The binder covered a largely helical surface of its target, a bacterial HxlR-type helix-turn-helix domain protein. Nonpolar side chains lined the middle of this surface, and acidic, basic and small polar residues lay around them.

Target sequence: MKPSHFNLPPGACQEAAAVLERIADKWSVFVIVSLSDGSLRFNELKRSVEGVSQKVLTSTLRNLERDGFITRTVTPTVPPRVDYELTALGRDVLVPLDALADWAIARRTVVAEARAAFDRHQLVQTQAGSAVAVPSRHSVSPESDVSRVSDSNLSGLPLGSEALPVYET

Starting design, a 68-residue minibinder: PIRLKYLLLMVIEARENGEISREFIQAQLDIAHYMYGEEGRRELYDQIRDAFADDPEVQEYLRAIAAQ

Structure prediction before any mutation:
């Protein structure tokens, strides 16, 4: 029934985590799914991945090639033609990416409702606790950091290296 | 096509983050058109309209795009 060998060799967890991190990278996913219907040139990819800079796309393609998800092929025409296409590994990863997209689209309202319920409950807890009012002026919460967080932390690296998991005892 | 699903997910994310705009939706539709022609653009438009059926702000953006 279940093969119970989650006993991995040393370093295998780090290797799997690196793969997971690659396919969780926004730009990498968009490049992979843009190539799902065939090879594309650099400028075609840049046009198909909204908002990506040339610098970010270049590094994304290099990392994907280094990890074996895509190949870069130079055809010696005049001028030279450079094409990117998925490898067998890159096509294989479309399967979980497709399932993840379906799940995310289908469950978006459930997640939104759970978030709203949590936020309402937190508001009640905060208002009950603030009946004791703390005259605070901690200037740390200033600059609309929420809007920056929604951009930089989602695309950048959230540091999950803290004691955040269970943390919240 | 899987690419259209990920374009829709970008619209969902932008709405959640308060960063949605007519121009942002137009950009995703333009990508769908570039990749899959008018049929792909129409498919994405319909998916956004259906996904945000109860969102008057998004519906207004879609109507403005359709008017032009």
């Amino acid at each position: 029934m279940k093969p119970s060998h989650f006993n991995l060799p040393p370093g295998a967890c780090q290797e799997a985590a690196a793969v997971l991190e690659r396919i969780a990278d926004k730009w990498s996913v968009f490049v992979i799914v843009s190539l799902s219907d065939g090879s594309l040139r650099f400028n075609e990819l840049k046009r198909s991945v909204e908002g990506v800079s040339q610098k970010v796309l270049t590094s994304t393609l290099r990392n994907l090639e280094r990890d074996g998800f895509i190949t870069r092929t130079v055809t010696p025409t005049v001028p030279p033609r450079v094409d990117y296409e998925l490898t067998a590994l890159g096509r294989d990863v479309l399967v979980p990416l497709d399932a993840l997209a379906d799940w995310a689209i289908a469950r978006r309202t459930v997640v939104a409702e759970a978030r709203a319920a949590f936020d309402r409950h937190q508001l009640v807890q905060t208002q009950a606790g603030s009946a004791v009012a703390v005259p605070s002026r901690h200037s740390v919460s200033p600059e609309s950091d929420v809007s920056r967080v929604s951009d930089s932390n989602l695309s950048g690296l959230p540091l999950g290296s803290e004691a955040l998991p269970v943390y919240e005892t | 096509p899987i690419r259209l699903k990920y374009l829709l997910l970008m619209v969902i994310e932008a709405r959640e983050n308060g960063e949605i705009s007519r121009e942002f939706i137009q950009a995703q539709l333009d990508i769908a058109h570039y990749m899959y022609g008018e049929e792909g653009r129409r498919e994405l438009y319909d998916q956004i309209r259906d996904a945000f059926a109860d969102d008057p702000e998004v519906q207004e953006y879609l109507r403005a795009i359709a008017a032009q």

The binder's first helix lay across target residues V29, F30 and V33 and along the target helix running from L97 to R115. Its second helix met target S34, D37, R47 and S48, and its third offered a backbone hydrogen bond to target R108. All structures and binding changes described here were computed, not observed in experiments. Each variant carried a pair of binder substitutions and was compared with the incumbent, the best design up to that point, which was initially the starting design.

## Positions 5 and 16

With K5->L and E16->F, predicted binding was much weaker. Both residues had formed salt bridges from the first helix, K5 with target D98 and D102, and E16 with target R115. The model could not place the variant reliably. Removing the charge pairs at both ends of the helix was a plausible cause, though their separate costs were unknown.

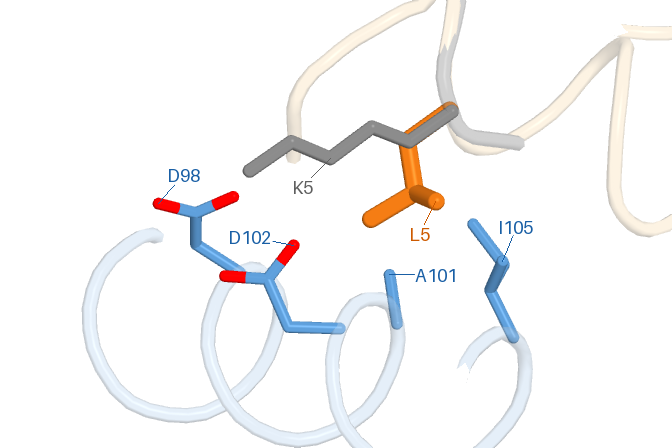
K5->L near target D98, A101, D102 and I105, with the variant laid onto the earlier pose, the old side chain gray, the new one orange and target residues blue. These views use one predicted model apiece and draw its polar contacts as dashes; the text goes by what most predictions agree on, which may be fewer bonds.

## Positions 31 and 35

The substitutions I31->V and M35->I, both in the second helix, weakened predicted binding. V31 kept the contact with target S48. M35 had rested against target S34, whereas I35 only grazed target D37 and S48. Isoleucine branches close to the backbone and may have lacked the reach of methionine.

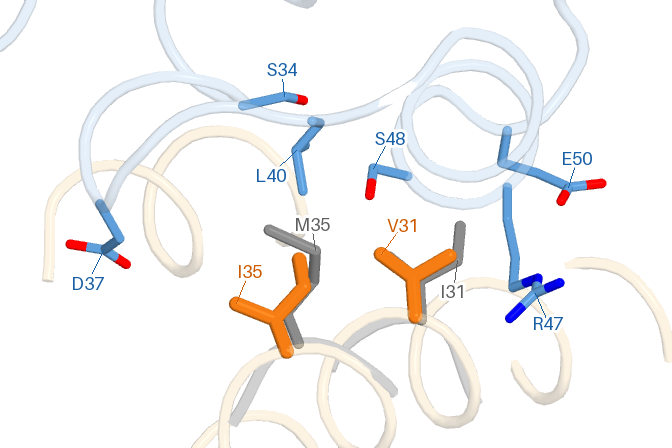
I31->V and M35->I beside target S34, D37, L40, R47, S48 and E50.

## Positions 16 and 35

Predicted binding was essentially unchanged by E16->D and M35->F, and the incumbent stayed. The shorter aspartate still paired with target R115, while F35 met target L40 and S48 instead of S34. The binder moved, and its R3 exchanged hydrogen bonds to the target's S34 side chain and S48 backbone for one to the S34 backbone. Gains and losses may have balanced.

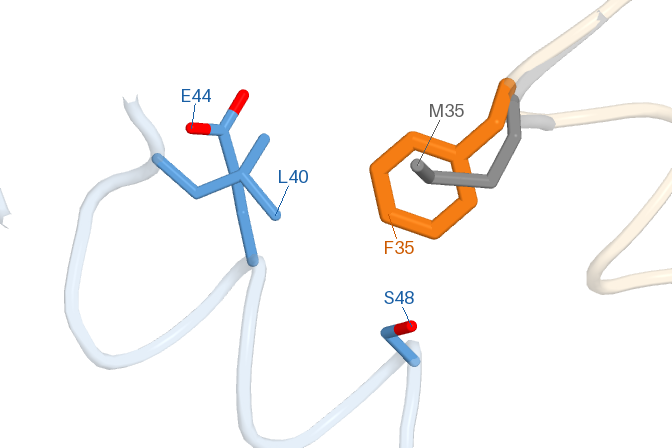
M35->F among target L40, E44 and S48, with the old binder laid onto the new pose.

## Positions 2 and 5

Combining I2->M with K5->D gave far weaker predicted binding. I2 had nestled against target V33, L97 and D98, but the variant had no dependable placement from which to read new contacts. Aspartate would put a negative charge where lysine had paired with target D98 and D102, so repulsion was a reasonable suspect, although methionine may have contributed.

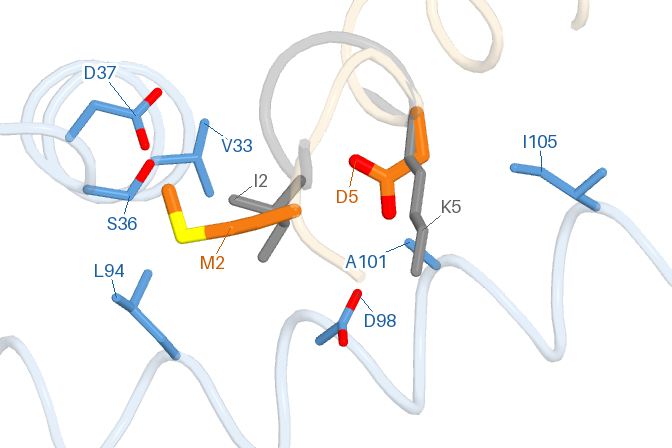
K5->D and I2->M near target V33, L94, D98, A101 and I105, with the variant laid onto the earlier pose.

## Positions 9 and 27

The variant with L9->F and A27->H was predicted to bind much more weakly. L9 had fitted against target A101, A104 and I105, and F9 no longer touched A104. H27 made a hydrogen bond to target E50, which alanine had only brushed, but the binder was displaced and its I12 left target R108. The rigid ring may have fitted poorly between the closely apposed helices.

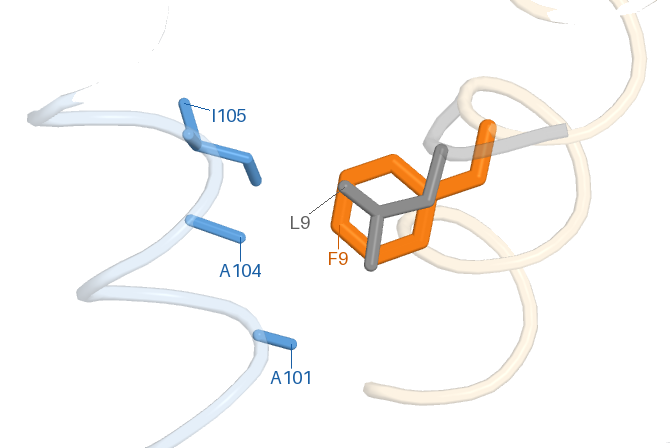
L9->F against target A101, A104 and I105.

## Positions 9 and 10

Weaker predicted binding followed L9->M and M10->Y. Methionine at position 9 retained target A101 and I105 but, like phenylalanine, lost A104. Y10 lay against target F30, as M10 had. The recurring loss suggested that leucine's branched shape suited this patch, although the tyrosine's share of the decline was unresolved.

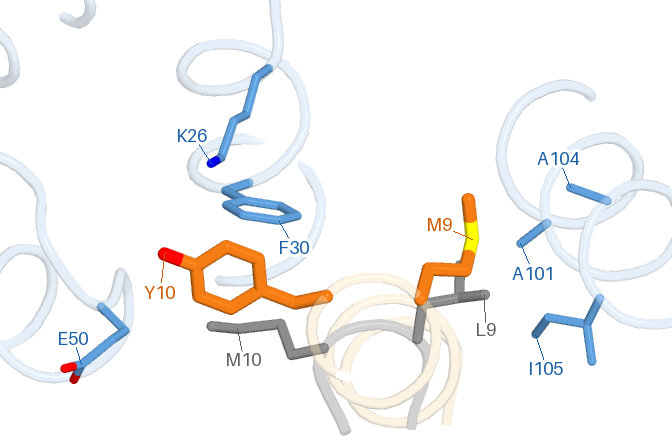
L9->M and M10->Y near target K26, F30, E50, A101, A104 and I105.

## Positions 6 and 24

Y6->R together with F24->Y made predicted binding much weaker. Y6 had contacted target V29, F30, V33, L97 and A101 and hydrogen-bonded to the L97 backbone, whereas F24 had merely skimmed target E50. The variant's position on the target was uncertain. Replacing an aromatic ring with a charged group in such nonpolar surroundings seemed the likelier cause.

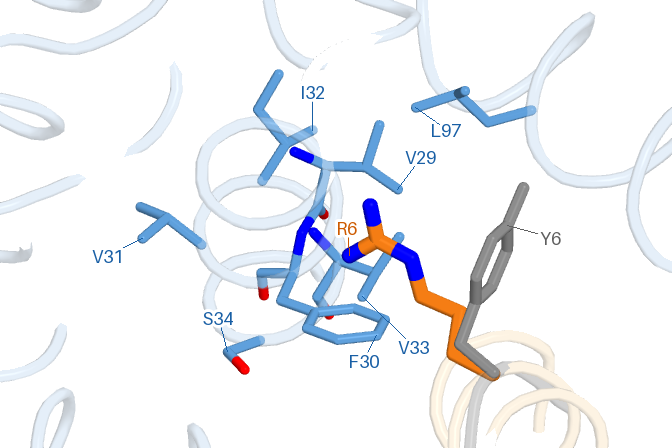
Y6->R near target V29, F30, V33, S34 and L97, with the variant laid onto the earlier pose.

## Positions 5 and 28

For K5->Q and Q28->R, predicted binding was again far weaker. No trustworthy arrangement of the complex emerged. Q28 had been peripheral, just reaching target E50. Glutamine at position 5 could form hydrogen bonds but not salt bridges with target D98 and D102. Leucine, aspartate and glutamine all lacked lysine's positive charge, which offered a common explanation for their variants.

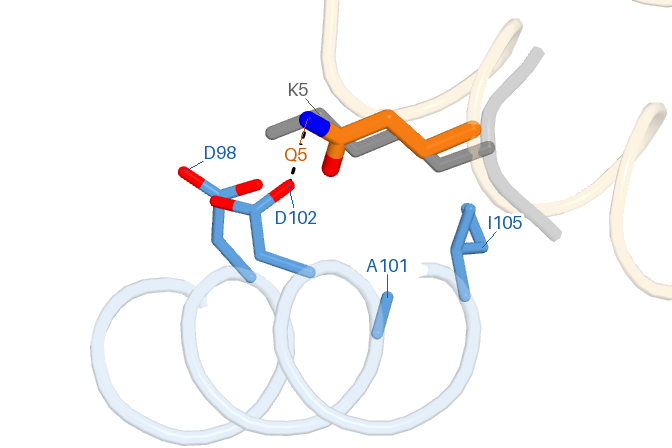
K5->Q beside target D98, A101, D102 and I105.

## Positions 17 and 31

N17->K and I31->V left predicted binding about level, so neither was retained. Neither asparagine nor lysine at position 17 engaged the target consistently, and V31 again touched target S48. Valine thus appeared tolerable, pointing to M35->I as the probable liability in the earlier variant containing V31.

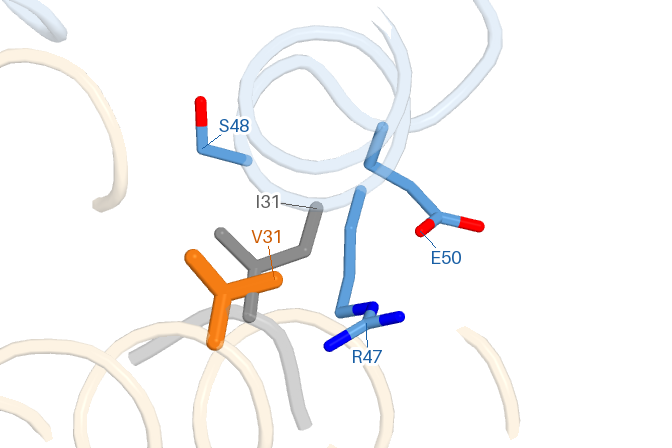
I31->V near target R47, S48 and E50.

## Positions 2 and 3

Predicted binding became much weaker with I2->W and R3->Y. Next to the nonpolar contacts of I2, R3 had lain against target V33 and S34 and hydrogen-bonded to S34 and the S48 backbone. The model found no convincing way to seat the variant. Adjacent bulky rings may have crowded this end of the helix while removing arginine's hydrogen bonds.

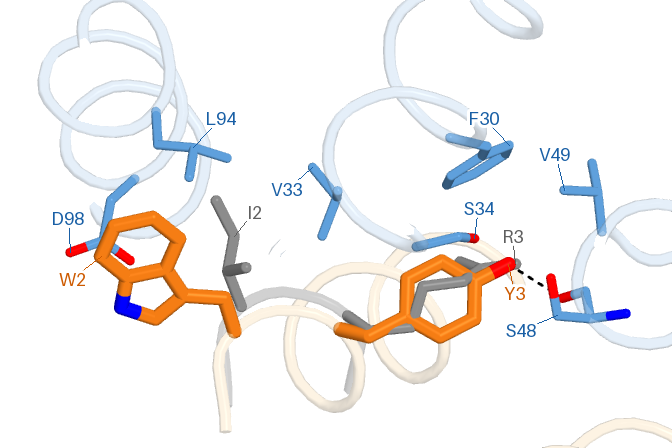
R3->Y and I2->W near target F30, V33, S34, S48, L94 and D98.

## Positions 9 and 13

Introducing L9->Y and E13->R greatly weakened predicted binding. Y9 touched target A104 but gave up A101 and I105, and position 13 had no persistent partner before or after. Every replacement for leucine had left part of this patch uncovered, and the aromatic ones accompanied the larger declines, consistent with limited room.

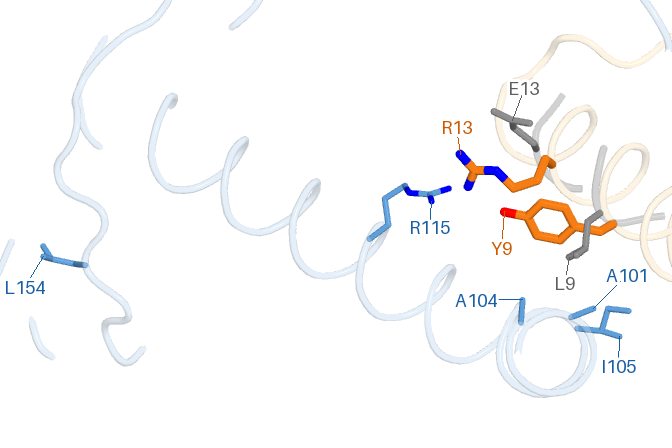
L9->Y and E13->R near target A101, A104, I105 and R115.

## Positions 16 and 34

With E16->M and Y34->F, predicted binding was stronger, and this variant became the incumbent. M16 traded the salt bridge to target R115 for close contact with V111, A112 and R115. F34 kept target R47 and added E44. Hydrogen bonds also appeared from binder R3, N17 and Q28 to target S48, R115 and E50, respectively.

Methionine's flexible, nonpolar chain plausibly suited the valine and alanine, although the gain belonged to the pair. The salt bridge at position 16 was evidently dispensable here, which cast further suspicion on K5->L in the first variant.

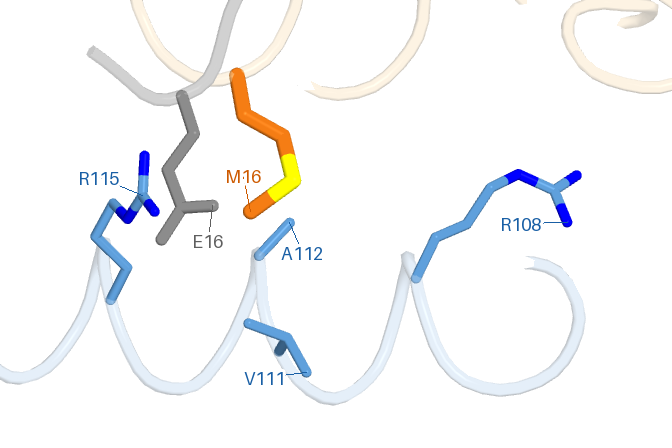
E16->M against target R108, V111, A112 and R115.

## Positions 2 and 34

I2->F and the reversion F34->Y produced far weaker predicted binding than the new incumbent. F2 retained target V33, L94 and D98 but lost L97, and Y34 lost target E44. Binder M10 gained contact with target E50, but M35 left target L40, and the new hydrogen bonds of R3 and Q28 disappeared. A poorly fitting ring at position 2, the restored hydroxyl at 34, or both could have been responsible.

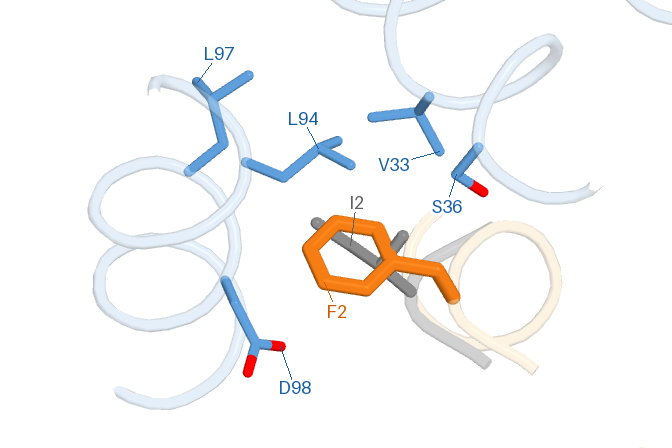
I2->F among target V33, S36, L94, L97 and D98.

## Positions 10 and 20

The variant carrying M10->E and I20->V showed stronger predicted binding and replaced the incumbent. E10 preserved the contact with target F30 and added a salt bridge to target K26. Position 20, in a loop, made no lasting target contact with either side chain. The new charge pair was the most direct explanation, though it was not tested alone. The gain came despite lost hydrogen bonds from binder R3 to the target S48 side chain and from Q28 to target E50.

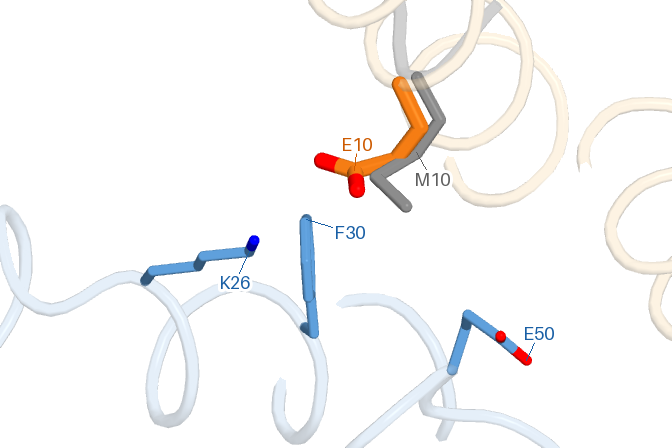
M10->E beside target K26, F30 and E50.

## Positions 33 and 51

H33->E and A51->V made no appreciable difference to predicted binding and were not carried forward. Binder position 33 stayed clear of stable target contact. V51, in the third helix, kept the backbone hydrogen bond to target R108 and also leaned against that residue. Such a bond needs no particular side chain, and the added contact brought no evident benefit.

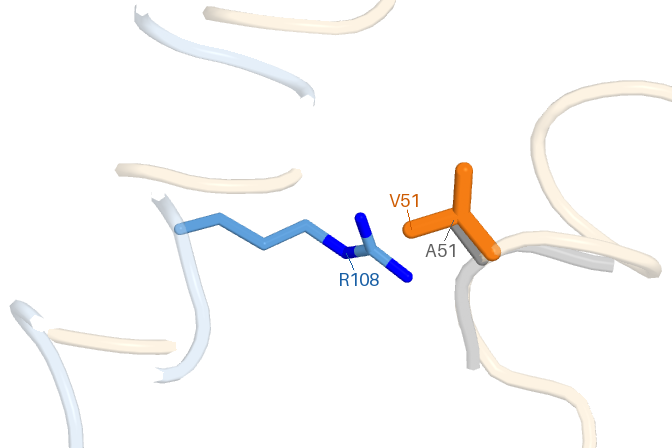
A51->V next to target R108.

## Positions 28 and 31

After Q28->N and I31->M, predicted binding was weaker. The shorter N28 lost the marginal contact with target E50, while M31 added target R47 to the S48 and E50 contacts of isoleucine. The binder settled differently, however, and its M35 parted from target L40. The longer side chain may have gained its contact at the expense of the helix's overall fit.

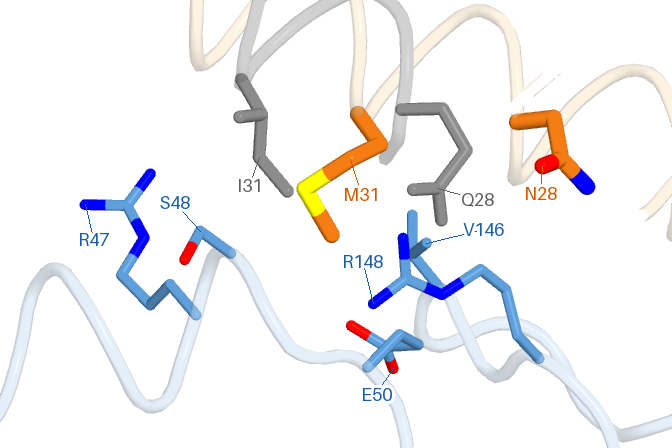
I31->M and Q28->N near target R47, S48 and E50.

## The resulting design

The best design combined M10->E, E16->M, I20->V and Y34->F. It had a confidently modelled interface and stronger predicted binding than the starting design.

Final sequence: PIRLKYLLLEVIEARMNGEVSREFIQAQLDIAHFMYGEEGRRELYDQIRDAFADDPEVQEYLRAIAAQ

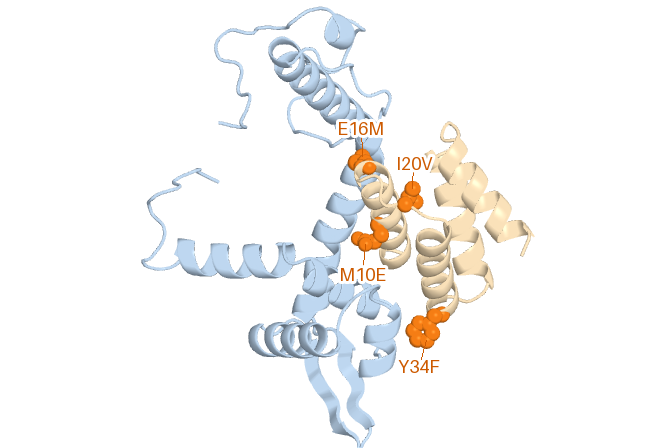
The whole final complex, with the target pale blue, the binder pale orange and side chains differing from the start as orange spheres.

Because substitutions came in pairs, preferences at single positions remained inferences. The predictions favored a first helix with a closely fitted nonpolar face: I2 against target V33, L94 and L97, Y6 among target V29, F30, V33, L97 and A101, and L9 over target A101, A104 and I105. Around this face they favored complementary polar groups, with binder K5 facing target D98 and D102, E10 facing target K26, and R3 hydrogen-bonding to target S34 and the S48 backbone. At position 16, they favored methionine against target V111 and A112, in combination with F34 against target E44 and R47.

Elsewhere in the second helix, the predictions accommodated isoleucine or valine at 31 and methionine or phenylalanine at 35, near target S48 and L40. They argued against removing the positive charge at 5, placing aromatic rings at 2, 3 or 9, and putting arginine at 6. Less strongly, they disfavored methionine at 9 or 31 and isoleucine at 35.